# Designing an antibody Fv against an Artemisia annua protein

The target is the Reverse transcriptase domain, Reverse transcriptase zinc-binding domain protein of Artemisia annua.

Target sequence: MRCSLCNSCLDSHTHLFFNCNYAERIWSALKRKIFATDLPLNWEDLVNAMATRFKNRNIRSVVSKIVFGAGVYYIWQERKKRHFTSEKRPAEDLLETILESVKTRLMSIRVINSPHVNNVAKEWDIKFHNVHSSKTMLNTVQ

Starting heavy (HC) and light (LC) chains, each numbered sequentially: VH: QVQLQQPGAEVVKPGASVRLSCKASGYTFTDYDMNWVKQRPGQGLEWIGNIYPGDGETNHNEKFKSKATLTADTSSSTAYMQLSSLTSDDSAVYYCAREDDYTPAMDYWGQGTTLTVSS VL: DVQMTQSPASLSVSVGETVTITCRASENIYGNLAWYQQKQGKSPQLLVYAASRLAAGVPSRFSGSGSGTQYSLKINSLQSEDFGSYYCQHYTKNSSTFGSGTKLEIK

The predicted pose of the binder on its target:
Amino acid sequence: MRCSLCNSCLDSHTHLFFNCNYAERIWSALKRKIFATDLPLNWEDLVNAMATRFKNRNIRSVVSKIVFGAGVYYIWQERKKRHFTSEKRPAEDLLETILESVKTRLMSIRVINSPHVNNVAKEWDIKFHNVHSSKTMLNTVQ
Amino acid sequence: QVQLQQPGAEVVKPGASVRLSCKASGYTFTDYDMNWVKQRPGQGLEWIGNIYPGDGETNHNEKFKSKATLTADTSSSTAYMQLSSLTSDDSAVYYCAREDDYTPAMDYWGQGTTLTVSS
Amino acid sequence: DVQMTQSPASLSVSVGETVTITCRASENIYGNLAWYQQKQGKSPQLLVYAASRLAAGVPSRFSGSGSGTQYSLKINSLQSEDFGSYYCQHYTKNSSTFGSGTKLEIK
């Protein structure tokens, strides 16, 4: 079955994320938002990198996982939508939707100020819900 | 400037315990893993374990689970490794080394502590 | 546990030659591999991370490559300061394994 995003290649996980020009535009932009432009080019290695390179309580890890999950979700959603409807979003519009979804999610997490937290806040143009002490907060990110 | 400061040498008797220190400066101590690595004279590198000072979580090489206890004092930016029940096999250089999530590799190393276990 | 087989164990070469050191993993390690240089009497220093990314300040004559179970470190136009020991390392968030090392000696 041909990929519904680009209509040129046989569909696969690797095609969905790397060999499809539509998806590649989105992933290039998302990788820049997490400063991880050298991530692997095939699905298996990329999934492993996300699982093995990032810790759960570090702000950079949390951002990387949220961005990756949102990218997967919205690209898959657009692919299904094109398969079952005549509606198509340009890659730039889908990217904007992904970035707004991630931004909203990031504003809901609780953080303790750190240089990394400040850098993420600046990159995403957001203000985090800051707490002053990690002693009393179970889901606080640094 | 990132620095990891370790004492140069420790001499201890068999059967005793020792606590090795690694004092970090030039970066946010709680944001990076601290690894400990063993190197016997003329031999290769052996990973002992790590600690994430931000939450105190540790991981160990199975070989060292009962030998090494890893802790961190965030108020002094110092990581510690306690080695117990020392034998001559524990005589080695012990390094601490920082690791970053984005570059999950040991980008800065201490100069090492030479541990000598002798009667 | 992932086992790392590093080869050769030692290599005698002249300044100006090109050297390749290899590291083979017992299973797919997904590019989670670093290379370190240790000069005699010194601590190790990071050369390459994520299989192919050069660490800051590392000369461009060093390069890493590989995927799956097979990885290589290449040193083009060897310099006199490049002699020492080299180690590969497989890493995850929970564990790390070093290769046995390669001693690079002047011929």

Every structure and outcome here is computed, with nothing measured in a lab.

## HC loops H3 and H2, and LC loop L1

Problem: The starting antibody cannot be placed reliably on the target, so its contacts are unknown. What does glutamate in place of HC Pro104, in H3, do?

Solution: The design ranks worse than the start, and its placement stays uncertain. Proline restricts the backbone, so its loss may loosen the loop.

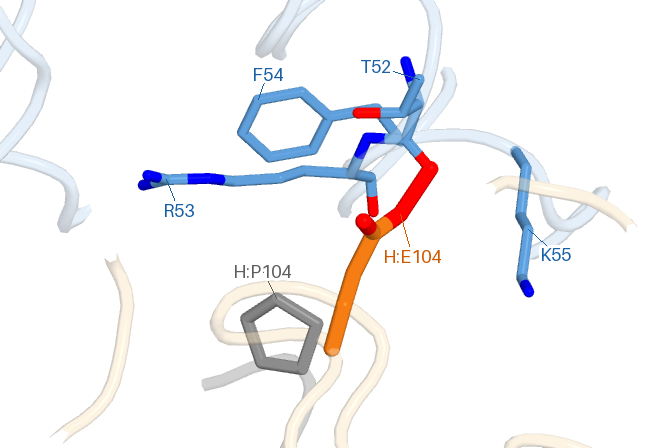
Glutamate (orange) in place of HC Pro104 (gray), with target Thr52, Arg53, Phe54 and Lys55 (blue). The close-ups each come from a single predicted structure, whose polar contacts are dashed; the discussion ignores those that don't recur across predictions.

Problem: HC Tyr52, in H2, likewise has no known partner. How does glutamine fare in its place?

Solution: Predicted binding is weaker. There are no dependable contacts to explain why.

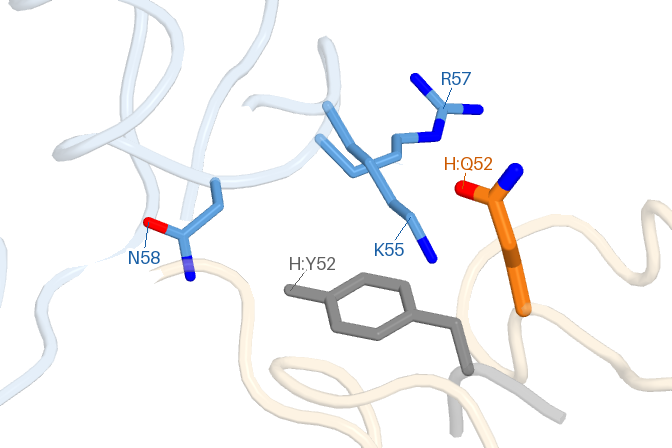
Glutamine in place of HC Tyr52, with target Lys55, Arg57 and Asn58.

Problem: What follows from tyrosine in place of LC Asn32, an L1 residue with unresolved contacts?

Solution: This design underperforms in silico and finds no clear position. The ring may be too bulky here.

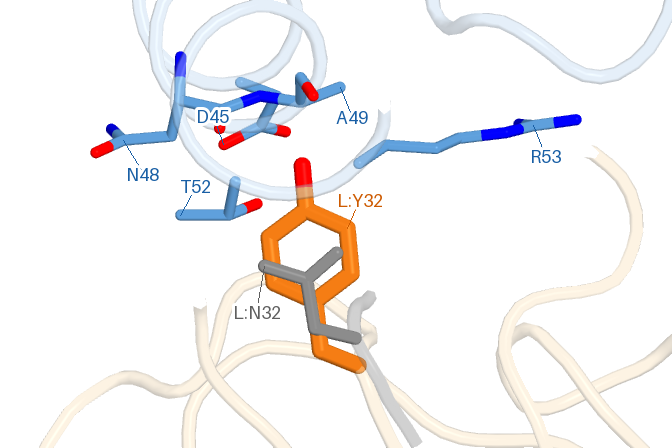
Tyrosine in place of LC Asn32, with target Asp45, Asn48 and Thr52.

Problem: With its partners still unknown, what about aspartate in place of HC Tyr52?

Solution: The change is predicted to be harmful, so the start remains the running best. No reliable contacts emerge, though aspartate, like glutamine, removes an aromatic ring that may matter.

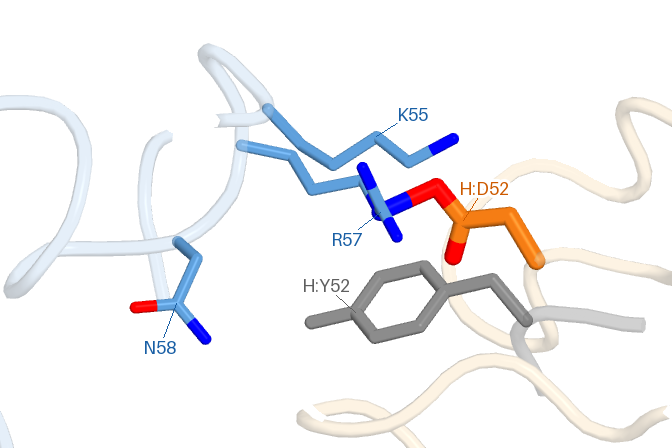
Aspartate in place of HC Tyr52, with target Lys55, Arg57 and Asn58.

Problem: HC Asp55, also in H2, has no established contacts. What does glutamine do in its place?

Solution: The design ranks better and becomes the running best. The antibody now takes a definite position, with HC Gln55 against target Arg57. The longer, neutral side chain may lie more easily along the arginine.

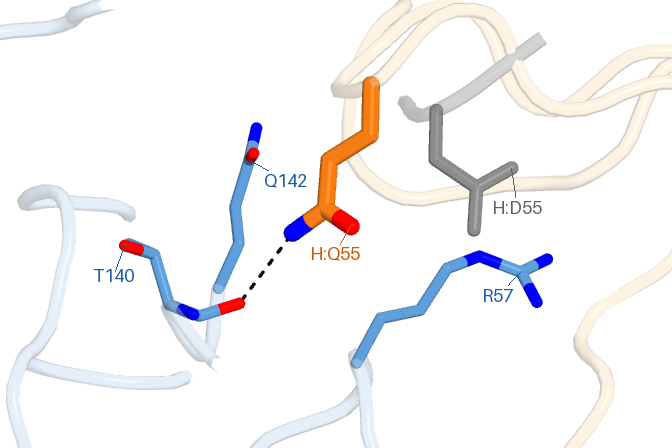
Glutamine in place of HC Asp55, with target Arg57, Thr140 and Gln142.

## Around target Asp38, Glu44 and Arg57

Problem: LC Arg53, in L2, rests against target Asp38. How does proline fare in its place?

Solution: The change is predicted to be harmless, but brings no gain and is not kept. Proline only grazes target Asp38. Elsewhere, HC Asp33 and Tyr52 shift from target Arg57 to Asn56, HC Glu57 loses its salt bridge to target Arg57, and HC Glu99 gains one to target Lys55. These exchanges may cancel out.

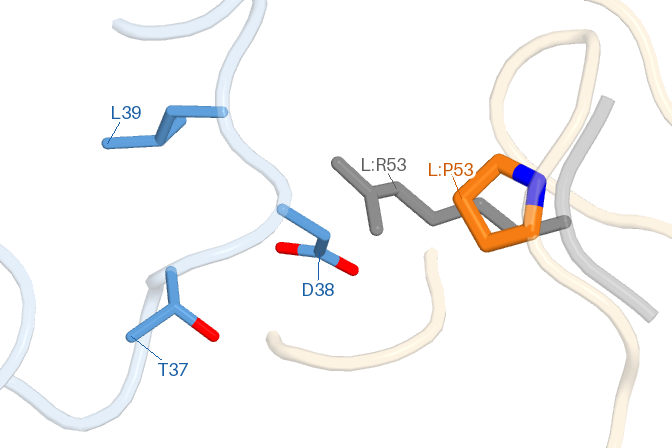
Proline in place of LC Arg53, with target Thr37, Asp38 and Leu39.

Problem: In the running best, HC Tyr52 lies against target Arg57. What happens with lysine in its place?

Solution: Predicted binding is far weaker, and the antibody's position becomes uncertain. Losing the ring probably matters, and a positive charge beside arginine may add to the cost.

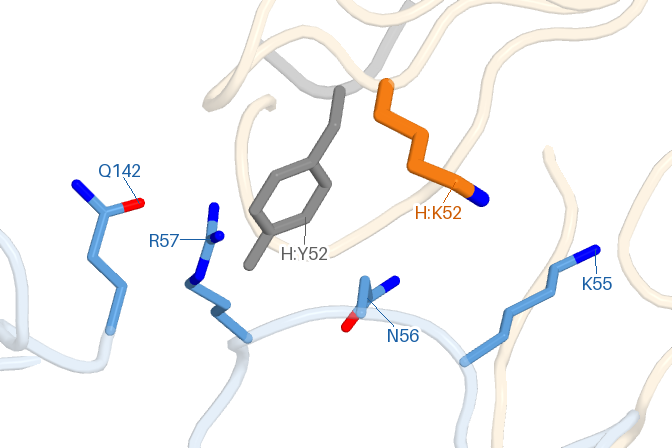
Lysine in place of HC Tyr52, with target Lys55, Asn56 and Arg57.

Problem: LC Asn28, in L1, only brushes target Glu44. What does threonine do in its place?

Solution: The design ranks worse and has no dependable placement. So slight a contact does not explain the loss.

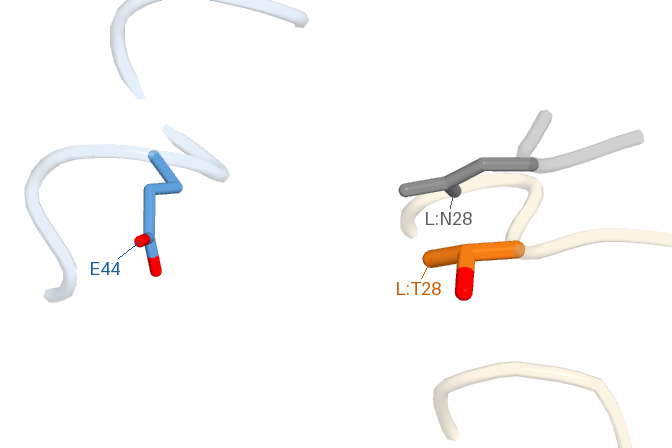
Threonine in place of LC Asn28, with target Glu44.

Problem: HC Asp33, in H1, forms salt bridges with target Lys55 and Arg57. How does asparagine fare in its place?

Solution: The design ranks about the same, and the running best stands. HC Asn33 hydrogen-bonds to target Asn56, while HC Tyr52 moves from target Arg57 to Asn56 and Asn58. HC Tyr102 meets target Ile34, and HC Asp101 leaves target Lys55. The new contacts may offset the lost charge pairing.

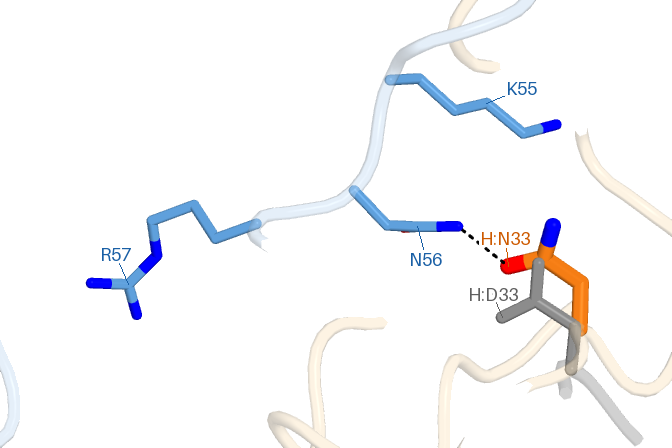
Asparagine in place of HC Asp33, with target Lys55, Asn56 and Arg57.

Problem: What follows from glutamate in place of HC Tyr52, which leans on target Arg57?

Solution: The design underperforms by a wide margin in silico, with no clear placement. Neutral, positive and negative replacements have all ranked lower, suggesting that tyrosine's broad ring matters more than charge.

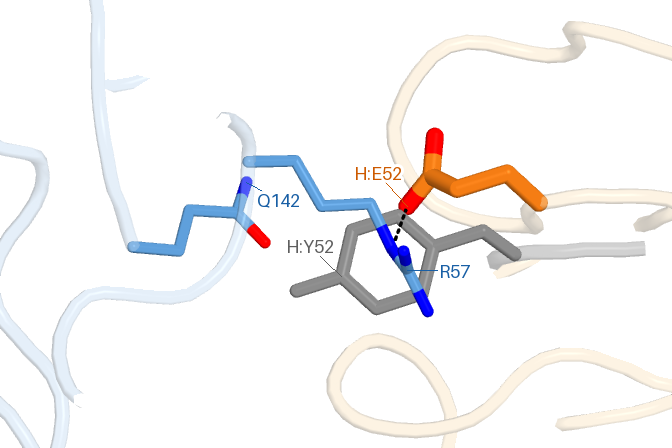
Glutamate in place of HC Tyr52, with target Arg57 and Gln142.

## HC loop H1

Problem: HC Asp31 sits against target His116. What does isoleucine do in its place?

Solution: The design is predicted to bind more tightly and becomes the running best, retaining HC Gln55. HC Ile31 touches both target His116 and Gln142. Hydrogen bonds form from HC Tyr32 to target His116 and from the HC Tyr102 backbone to target Arg53, while HC Asp101 loses its packing with target Lys55. A branched, nonpolar side chain may cover this patch better.

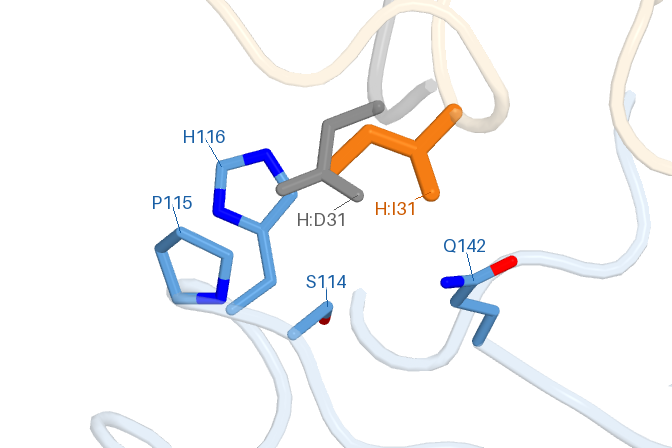
Isoleucine in place of HC Asp31, with target Ser114, Pro115, His116 and Gln142.

Problem: HC Asp33 now makes a salt bridge to target Lys55 and a hydrogen bond to target Asn56. What happens with serine in its place?

Solution: The design ranks far worse, and its contacts can no longer be trusted. Since neutral asparagine is tolerated, albeit in an earlier design, serine's shorter reach seems a likelier cause than lost charge alone.

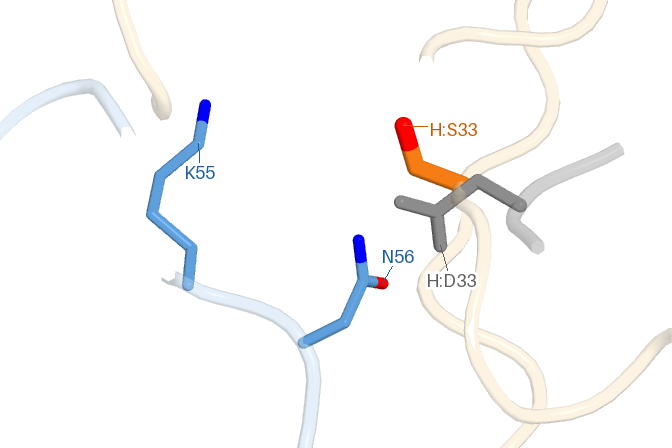
Serine in place of HC Asp33, with target Lys55 and Asn56.

## HC loop H3

Problem: HC Thr103 makes no consistent contact with the target. How does lysine fare in its place?

Solution: This design outperforms the running best in silico, and the change is carried forward. HC Lys103 only skims target Asp38 and Arg53, but HC Asp101 regains target Lys55 and adds a hydrogen bond to target Asn56, while HC Tyr52 adds one to target Asn58. The benefit may be largely indirect, through better seating of the loops.

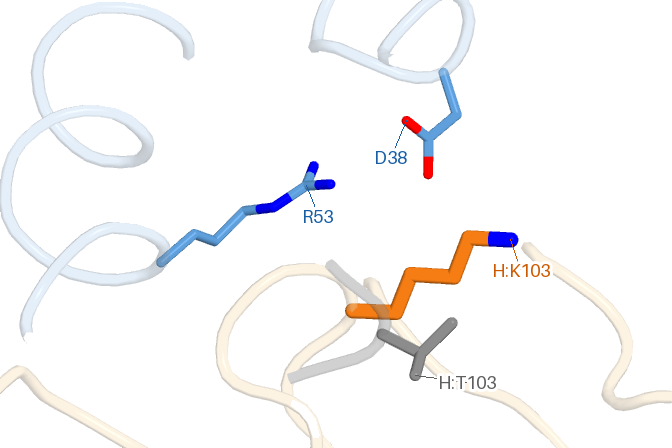
Lysine in place of HC Thr103, with target Asp38 and Arg53.

Problem: HC Asp101 lies against target Lys55, hydrogen-bonds to target Asn56 and Asn58, and forms a salt bridge with target Arg60. What does valine do in its place?

Solution: The design is predicted to bind far more weakly. Valine touches target Lys55 and Asn58, but its side chain makes no polar bonds, the likely cause. HC Tyr32 and Asp33 also lose hydrogen bonds. New contacts from HC Tyr52 and Gln55 to target Arg57, and from LC Lys93 to target Thr52, apparently cannot compensate.

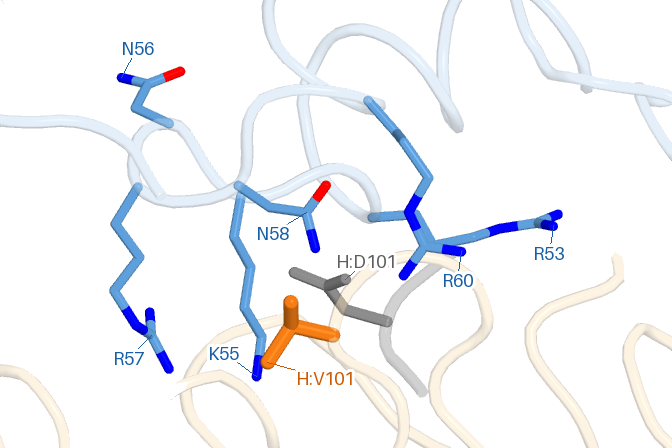
Valine in place of HC Asp101, with target Lys55, Asn56, Asn58 and Arg60.

## The whole interface

The overall best carries HC Ile31, Gln55 and Lys103. It ranks far better than the start, and its interface is predicted with moderate confidence.

Final sequence: VH: QVQLQQPGAEVVKPGASVRLSCKASGYTFTIYDMNWVKQRPGQGLEWIGNIYPGQGETNHNEKFKSKATLTADTSSSTAYMQLSSLTSDDSAVYYCAREDDYKPAMDYWGQGTTLTVSS VL: DVQMTQSPASLSVSVGETVTITCRASENIYGNLAWYQQKQGKSPQLLVYAASRLAAGVPSRFSGSGSGTQYSLKINSLQSEDFGSYYCQHYTKNSSTFGSGTKLEIK

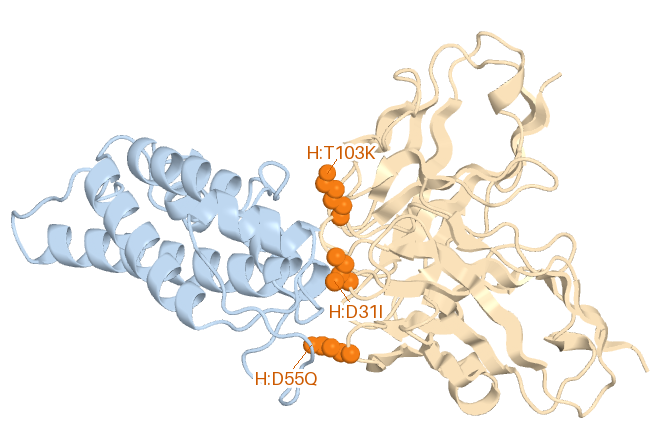
The final complex, with the target pale blue, the binder pale orange and the changed side chains as orange spheres.

The predictions favor an acidic, hydrogen-bonding surface facing target Lys55 through Arg60. HC Asp33 and Glu99 pair with target Lys55, and HC Asp100 and Asp101 with target Arg60. Among the positions varied, they favor aspartate at HC 101, aspartate or possibly asparagine at HC 33, and tyrosine at HC 52.

Around this core, they favor nonpolar isoleucine at HC 31 against target His116, glutamine at HC 55 bonding to the target Arg57 backbone, and lysine at HC 103. HC Tyr102 lies against target Ala36, Phe54 and Arg60, and LC Tyr30 against target Glu44 and Asn48, though neither is tested by a change.

They disfavor removing the HC Tyr52 ring, serine at HC 33 and valine at HC 101, along with glutamate at HC 104, threonine at LC 28 and tyrosine at LC 32.